# A minibinder against a DauR-like HTH domain

The binder covered a mostly helical surface, and the loop leading into it, on a transcriptional regulator DauR-like HTH domain-containing protein from Enterobacterales.

Target sequence: MTQTLEFTIEEVSADRNVANNMKNRQIVLNLYEKGIFDIKDAINQVADRLNISKHTVYLYIRQFKSEDIQGQER

Starting binder, 71 residues: PSAANKRFDEFMDNEKSKEVKDLIYDAADKYLKNGVAGGEAFLASIRPKLSDSDFARIRMGSLLFVAAHNQ

The two are predicted to dock like this:
């Protein structure tokens, strides 16, 4: 998990097309796609690493799940 | 972390109702996806189903999130 988290942070941080205030959201979405949040404590570890609220991380995950359902239906 | 992030984090930690927390998350999602108009429309849609106390907590939690996100 730590290796995947660090790689994802570096990948998004190097992407100049992602605005600084959107990097955290993009990091969480990339980790979600990799299945990281199936692991216990992943939300807390990611929130701590990114220096944001665990509830914000959770909200981004909820948002992505909602978009997946909408994409499948429409 | 900003003061707004800490306020949101504390508010959510202090809220023990799963139903209220889920509605805070739902409202916050509408604010993110659809802006102020979307968030306010969602809050209006749930208002008739809720007590004054529950609605007030949901509105407050969603606004604290918006403040934290804008920081």
């Amino acid at each position: 998990m730590t290796q995947t988290l660090e790689f994802t942070i570096e990948e998004v941080s190097a992407d100049r097309n992602v605005a600084n205030n959107m990097k955290n959201r993009q990091i969480v979405l990339n980790l979600y796609e990799k299945g990281i949040f199936d692991i216990k404590d992943a939300i807390n570890q990611v929130a701590d690493r990114l220096n944001i609220s665990k509830h914000t991380v959770y909200l981004y995950i909820r948002q992505f799940k909602s978009e997946d359902i909408q994409g499948q239906e429409r | 972390p900003s003061a707004a992030n800490k306020r949101f984090d504390e508010f959510m930690d202090n809220e023990k109702s799963k139903e209220v927390k889920d509605l805070i998350y739902d409202a916050a999602d509408k604010y993110l996806k659809n802006g102020v108009a979307g968030g306010e429309a969602f809050l209006a849609s749930i208002r008739p189903k809720l007590s004054d106390s529950d609605f007030a907590r949901i509105r407050m939690g969603s606004l604290l999130f918006v403040a934290a996100h804008n920081q």

The target's loop ran from N51 to S53, and the following helix presented K54, H55, Y58, L59, Y60, R62 and Q63. Binder helix 1 met the junction of the two, helix 2 lay along the target helix, and helix 4 reached L59 and Y60. All structures and binding outcomes here were predicted by computer, and none was measured. Each variant was made from the best design so far, the incumbent, and compared with it.

## Facing the target's loop and basic side chains

D26R reversed the charge of a binder helix 2 aspartate that formed a salt bridge with target R62. The mutation was predicted to destabilize the complex. No reliable pose emerged, but replacing an attraction to R62 with a like charge was a plausible cause.

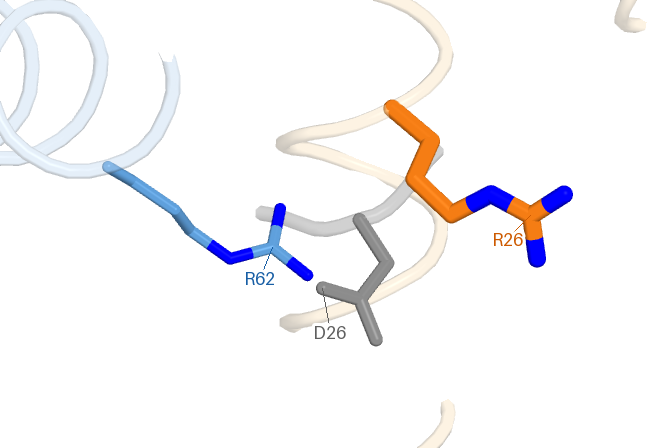
Binder mutation D26R near target R62, with the old side chain gray, the new one orange and the target's residues blue. Dashes in these pictures mark polar contacts in a single prediction; the text follows the consensus of the predictions, so the two can differ.

N5D changed a helix 1 asparagine that only grazed target S53 and T56. The variant was predicted to bind more strongly than the incumbent and took its place. D5 brushed target N51, I52 and S53, contacts too faint to explain the gain.

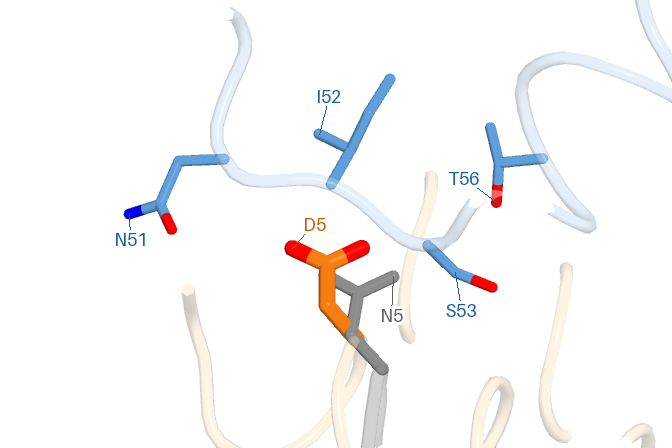
N5D beside target N51, I52, S53 and T56.

D5Y put an aromatic ring in place of that aspartate and its light touch on the target loop. The model indicated impaired binding, so D5 stayed. The binder could not be placed with confidence; perhaps tyrosine was too large to sit beside the loop.

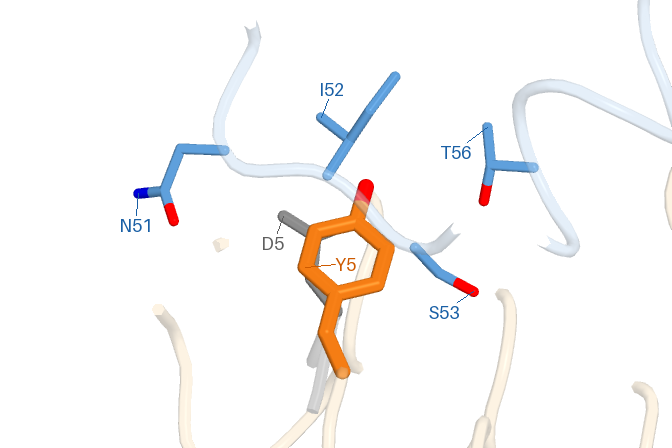
D5Y beside target N51, I52, S53 and T56.

D26Y exchanged the helix 2 partner of target R62 for tyrosine. In the prediction, this greatly destabilized the complex, and there was no dependable pose to inspect. Since neutral and positive replacements both lost ground, the likeliest shared cause was the missing salt bridge.

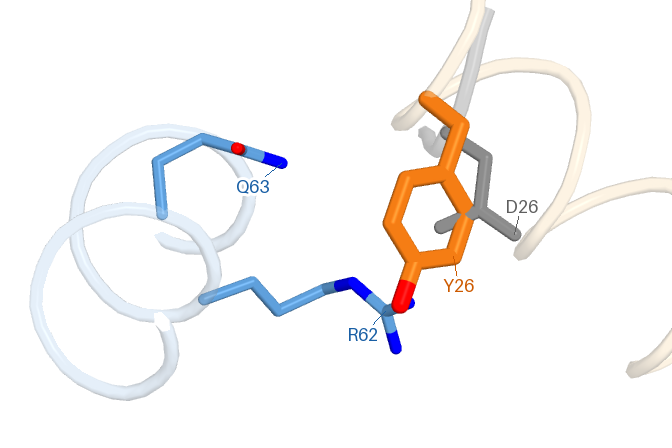
D26Y with target R62 and Q63.

D13L replaced a helix 1 aspartate that made a salt bridge to target K54 and a hydrogen bond to target H55. This variant was expected to bind far less strongly than the incumbent. Its pose was uncertain, but a leucine side chain can make neither interaction, which probably accounted for the loss.

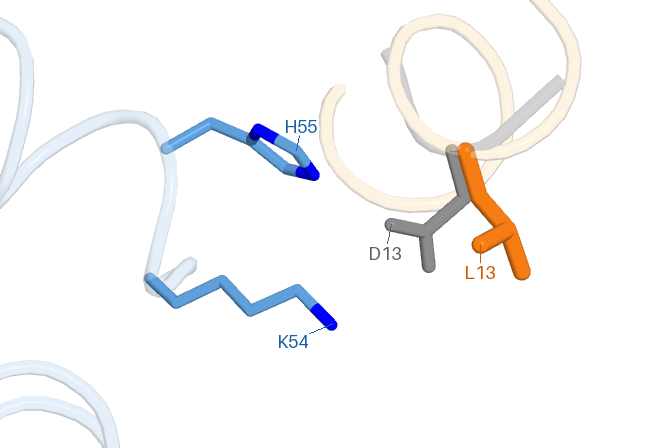
D13L laid onto the earlier design's pose, with target K54 and H55.

P1M altered the binder's N-terminal proline, which rested against target N51. Modelled binding improved, and M1 joined D5 in the incumbent. The methionine made a backbone hydrogen bond to N51 and lay across N51, I52 and S53. A freer backbone and a longer, flexible side chain presumably let the terminus follow the target loop more closely.

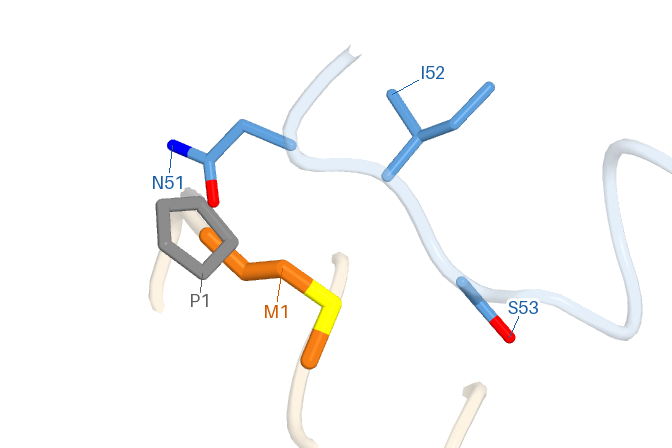
P1M against target N51, I52 and S53.

## The periphery and helix 1

R57K swapped one basic residue for another at a binder helix 4 position with no persistent target contact. The complex was predicted to be essentially unchanged, and R57 was retained. Lysine found no steady partner either, as seemed reasonable for a conservative change away from the interface.

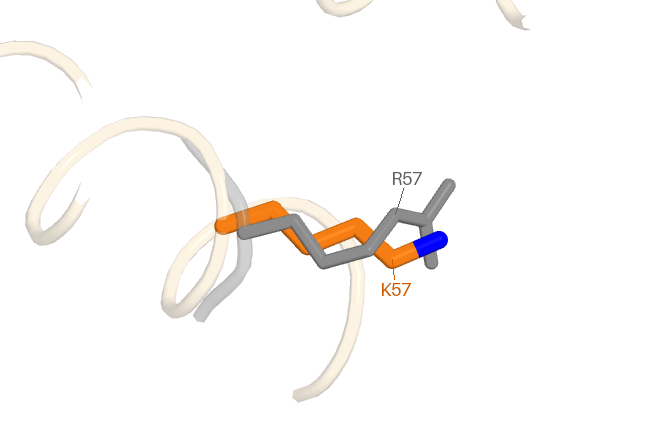
R57K, with no target residue close enough to be drawn.

K33N shortened a helix 2 lysine that, in the incumbent, leaned on target Q63 and paired with target E67. The variant's predicted binding about matched the incumbent's, so K33 stayed. N33 hydrogen-bonded to Q63, and binder D22 gained a backbone hydrogen bond to target R62. These may have offset the lost salt bridge.

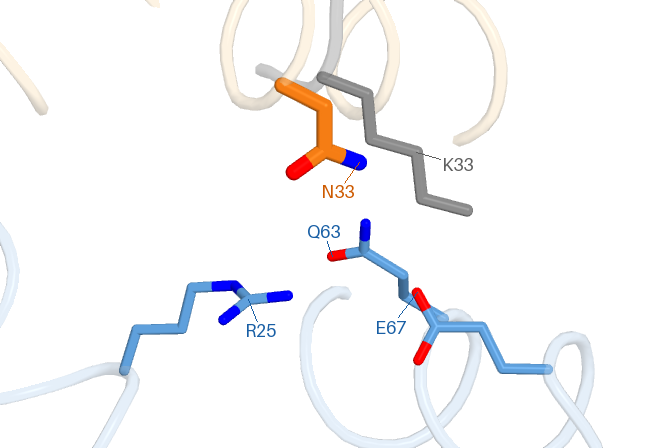
K33N with target R25, Q63 and E67.

D13L came up again, now alongside M1, removing the same links to target K54 and H55. Computed binding was severely impaired, once more without a trustworthy pose. The added contacts at the N-terminus apparently could not make up for this carboxylate.

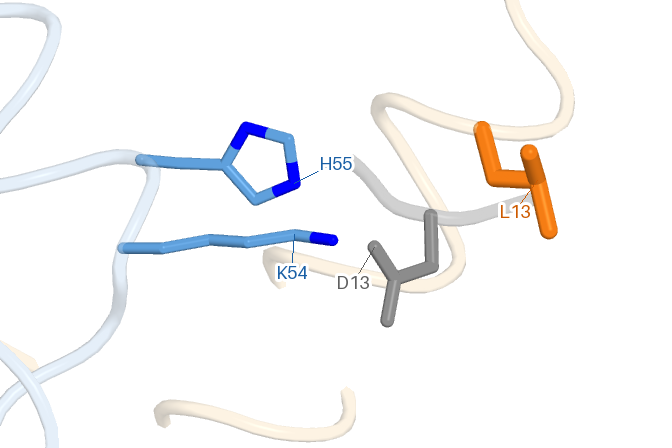
D13L near target K54 and H55.

D5T replaced the helix 1 aspartate, by now just skimming target N51 and S53. The mutation left the modelled complex about as stable as before and was not kept. T5 settled against target I52 and S53, and binder F8 gained contact with S53, while M1 let go of both target residues. This looked like an even trade, and suggested that position 5 did not require a negative charge.

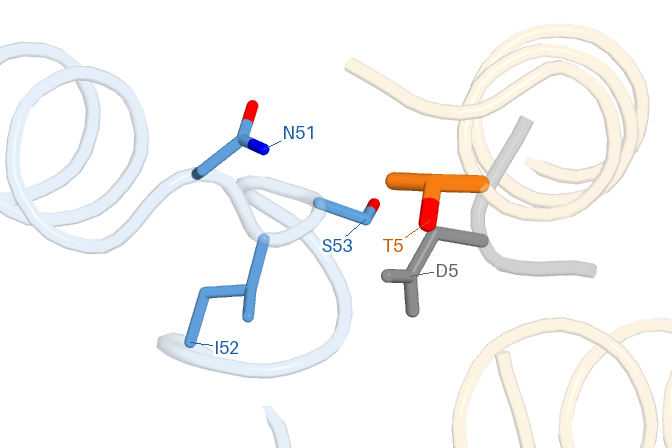
D5T beside target N51, I52 and S53.

## Helix 2 along the target helix

A28M enlarged a binder alanine that scarcely reached target L59. The predicted effect was a less stable complex. M28 did pack against L59, and binder F8 picked up target S53, but binder Y25, D29 and L32 lost their packing with target L59, Q63 and Y60, respectively. The methionine probably acted as a wedge, making its own contact at its neighbours' expense.

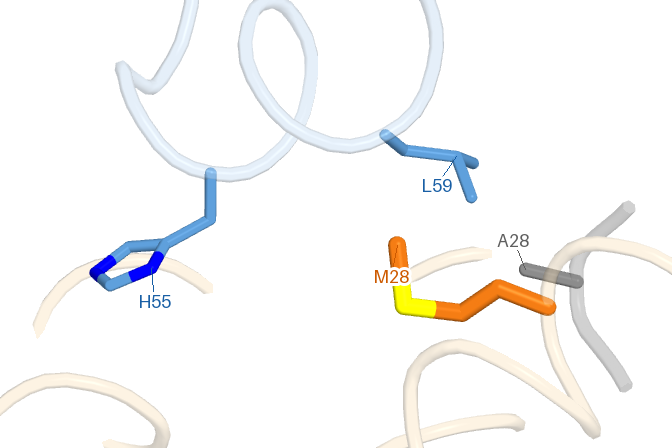
A28M with target H55 and L59.

Y25W changed a binder tyrosine that hydrogen-bonded to target H55 and nestled among Y58, L59 and R62. The variant was computed to bind less strongly than the incumbent. Tryptophan kept those packing partners and bonded to the H55 backbone, while binder A28 closed up on L59. The contacts gave no clear explanation, though the larger, rigid ring may have fitted less comfortably.

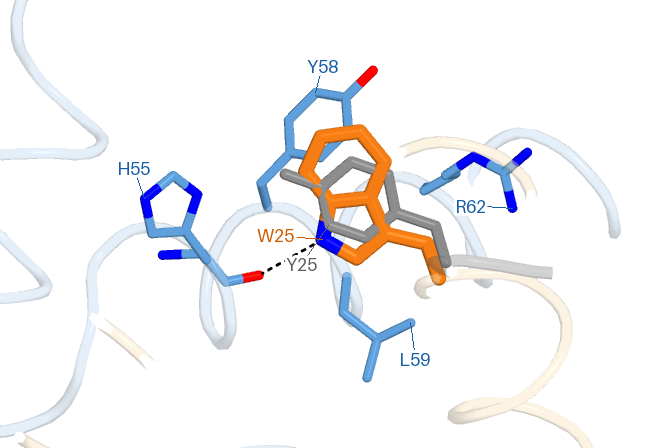
Y25W among target H55, Y58, L59 and R62.

Y25R put a flexible, charged side chain in place of the same tyrosine, with its bond to target H55 and its surrounding packing. The model showed roughly unaltered binding, and Y25 remained. Arginine lay against target Y58 and R62 without the H55 bond or the L59 contact. Neither seemed indispensable, perhaps because a flat guanidinium group can stack much as a ring does.

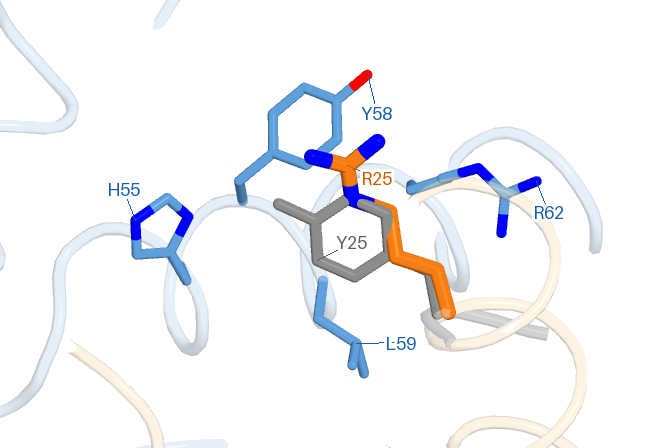
Y25R among target H55, Y58, L59 and R62.

D29S trimmed a binder aspartate that both packed against and hydrogen-bonded to target Q63. The mutation was predicted to stabilize the complex greatly, and it was carried forward with M1 and D5. S29 made a backbone hydrogen bond to Q63, and binder D22 gained packing against target R62. A small neutral residue may have let the helices seat better, or avoided the cost of stripping water from a carboxylate that had no salt bridge to the target.

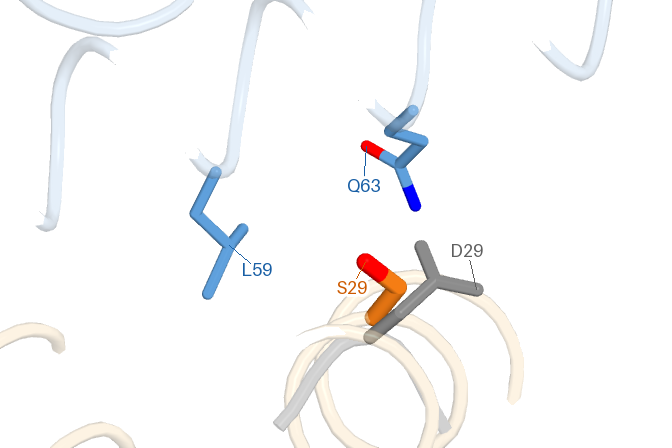
D29S with target L59 and Q63.

## Around target H55 and L59

K21T replaced a helix 2 lysine in marginal contact with target H55. The variant was expected to bind about as strongly as the incumbent and was not adopted. Threonine made no lasting target contact, which suggested that the lysine had contributed little.

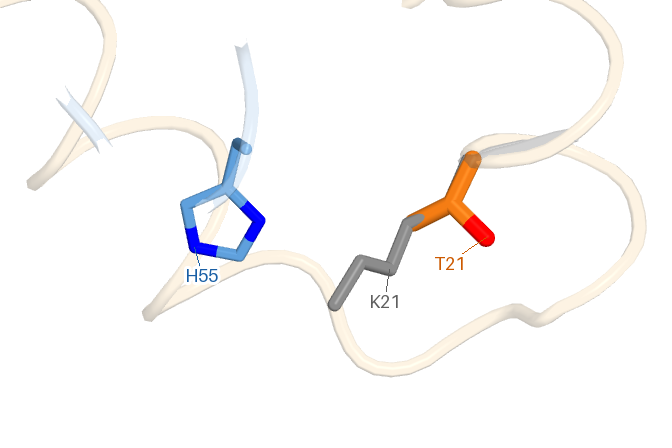
K21T near target H55.

F65Y added a hydroxyl to the helix 4 phenylalanine that sat against target L59. Predicted binding was sharply impaired. Y65 still touched L59, and binder A28 gained contact with it too, so lost packing did not explain the result. One possibility was that the hydroxyl became partly buried without a hydrogen-bonding partner.

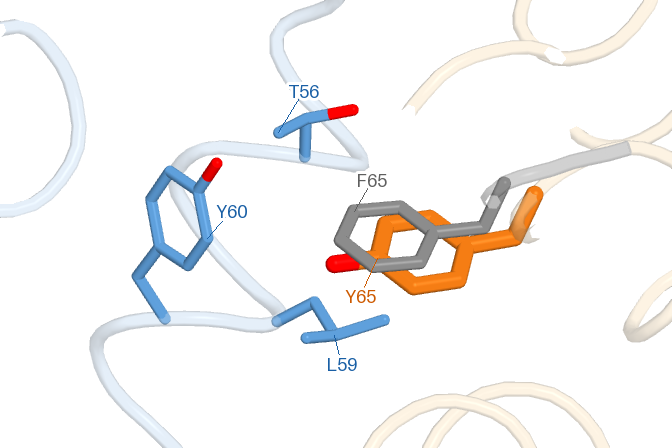
F65Y with target T56, L59 and Y60.

K21L substituted a hydrophobic residue for the helix 2 lysine that grazed target H55. The complex's computed stability hardly changed, and K21 stayed. Leucine had no steady target contact, although binder Y25 gained packing against H55. As with threonine, the position appeared to matter little to the interface.

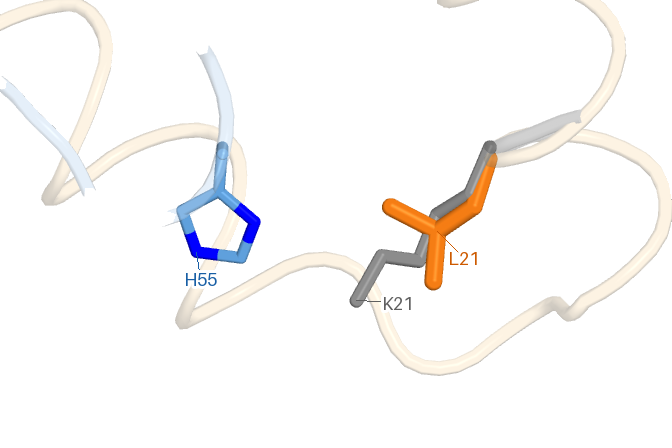
K21L near target H55.

## The interface as a whole

The best design carried P1M/N5D/D29S and was predicted to bind far better than the start, with a confidently modelled interface.

Final sequence: MSAADKRFDEFMDNEKSKEVKDLIYDAASKYLKNGVAGGEAFLASIRPKLSDSDFARIRMGSLLFVAAHNQ

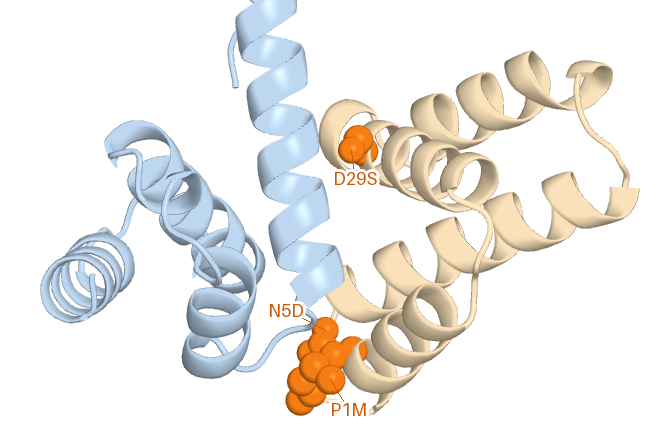
The final complex, with the target pale blue, the binder pale orange and the side chains that differ from the start as orange spheres.

The predictions favored acidic binder residues opposite the target's basic ones: D13 for K54 and neighbouring H55, and D26 for R62. They also favored methionine over proline at position 1, along the target loop, and a compact aspartate or threonine at position 5. The largest gain came from a small, neutral serine at position 29, opposite target Q63. Around target L59, the preference was for phenylalanine at 65 and alanine at 28, while position 25 accepted tyrosine or arginine against target Y58 and R62.

Binder F8 and M12 on target H55, D9 on S53, D22 on R62 and L32 on Y60 also lined the final interface, but were never varied. Positions 21, 33 and 57 tolerated the replacements tried. The predictions argued against removing the carboxylate at 13 or 26, adding a hydroxyl at 65, or introducing bulk as tyrosine at 5, tryptophan at 25 or methionine at 28.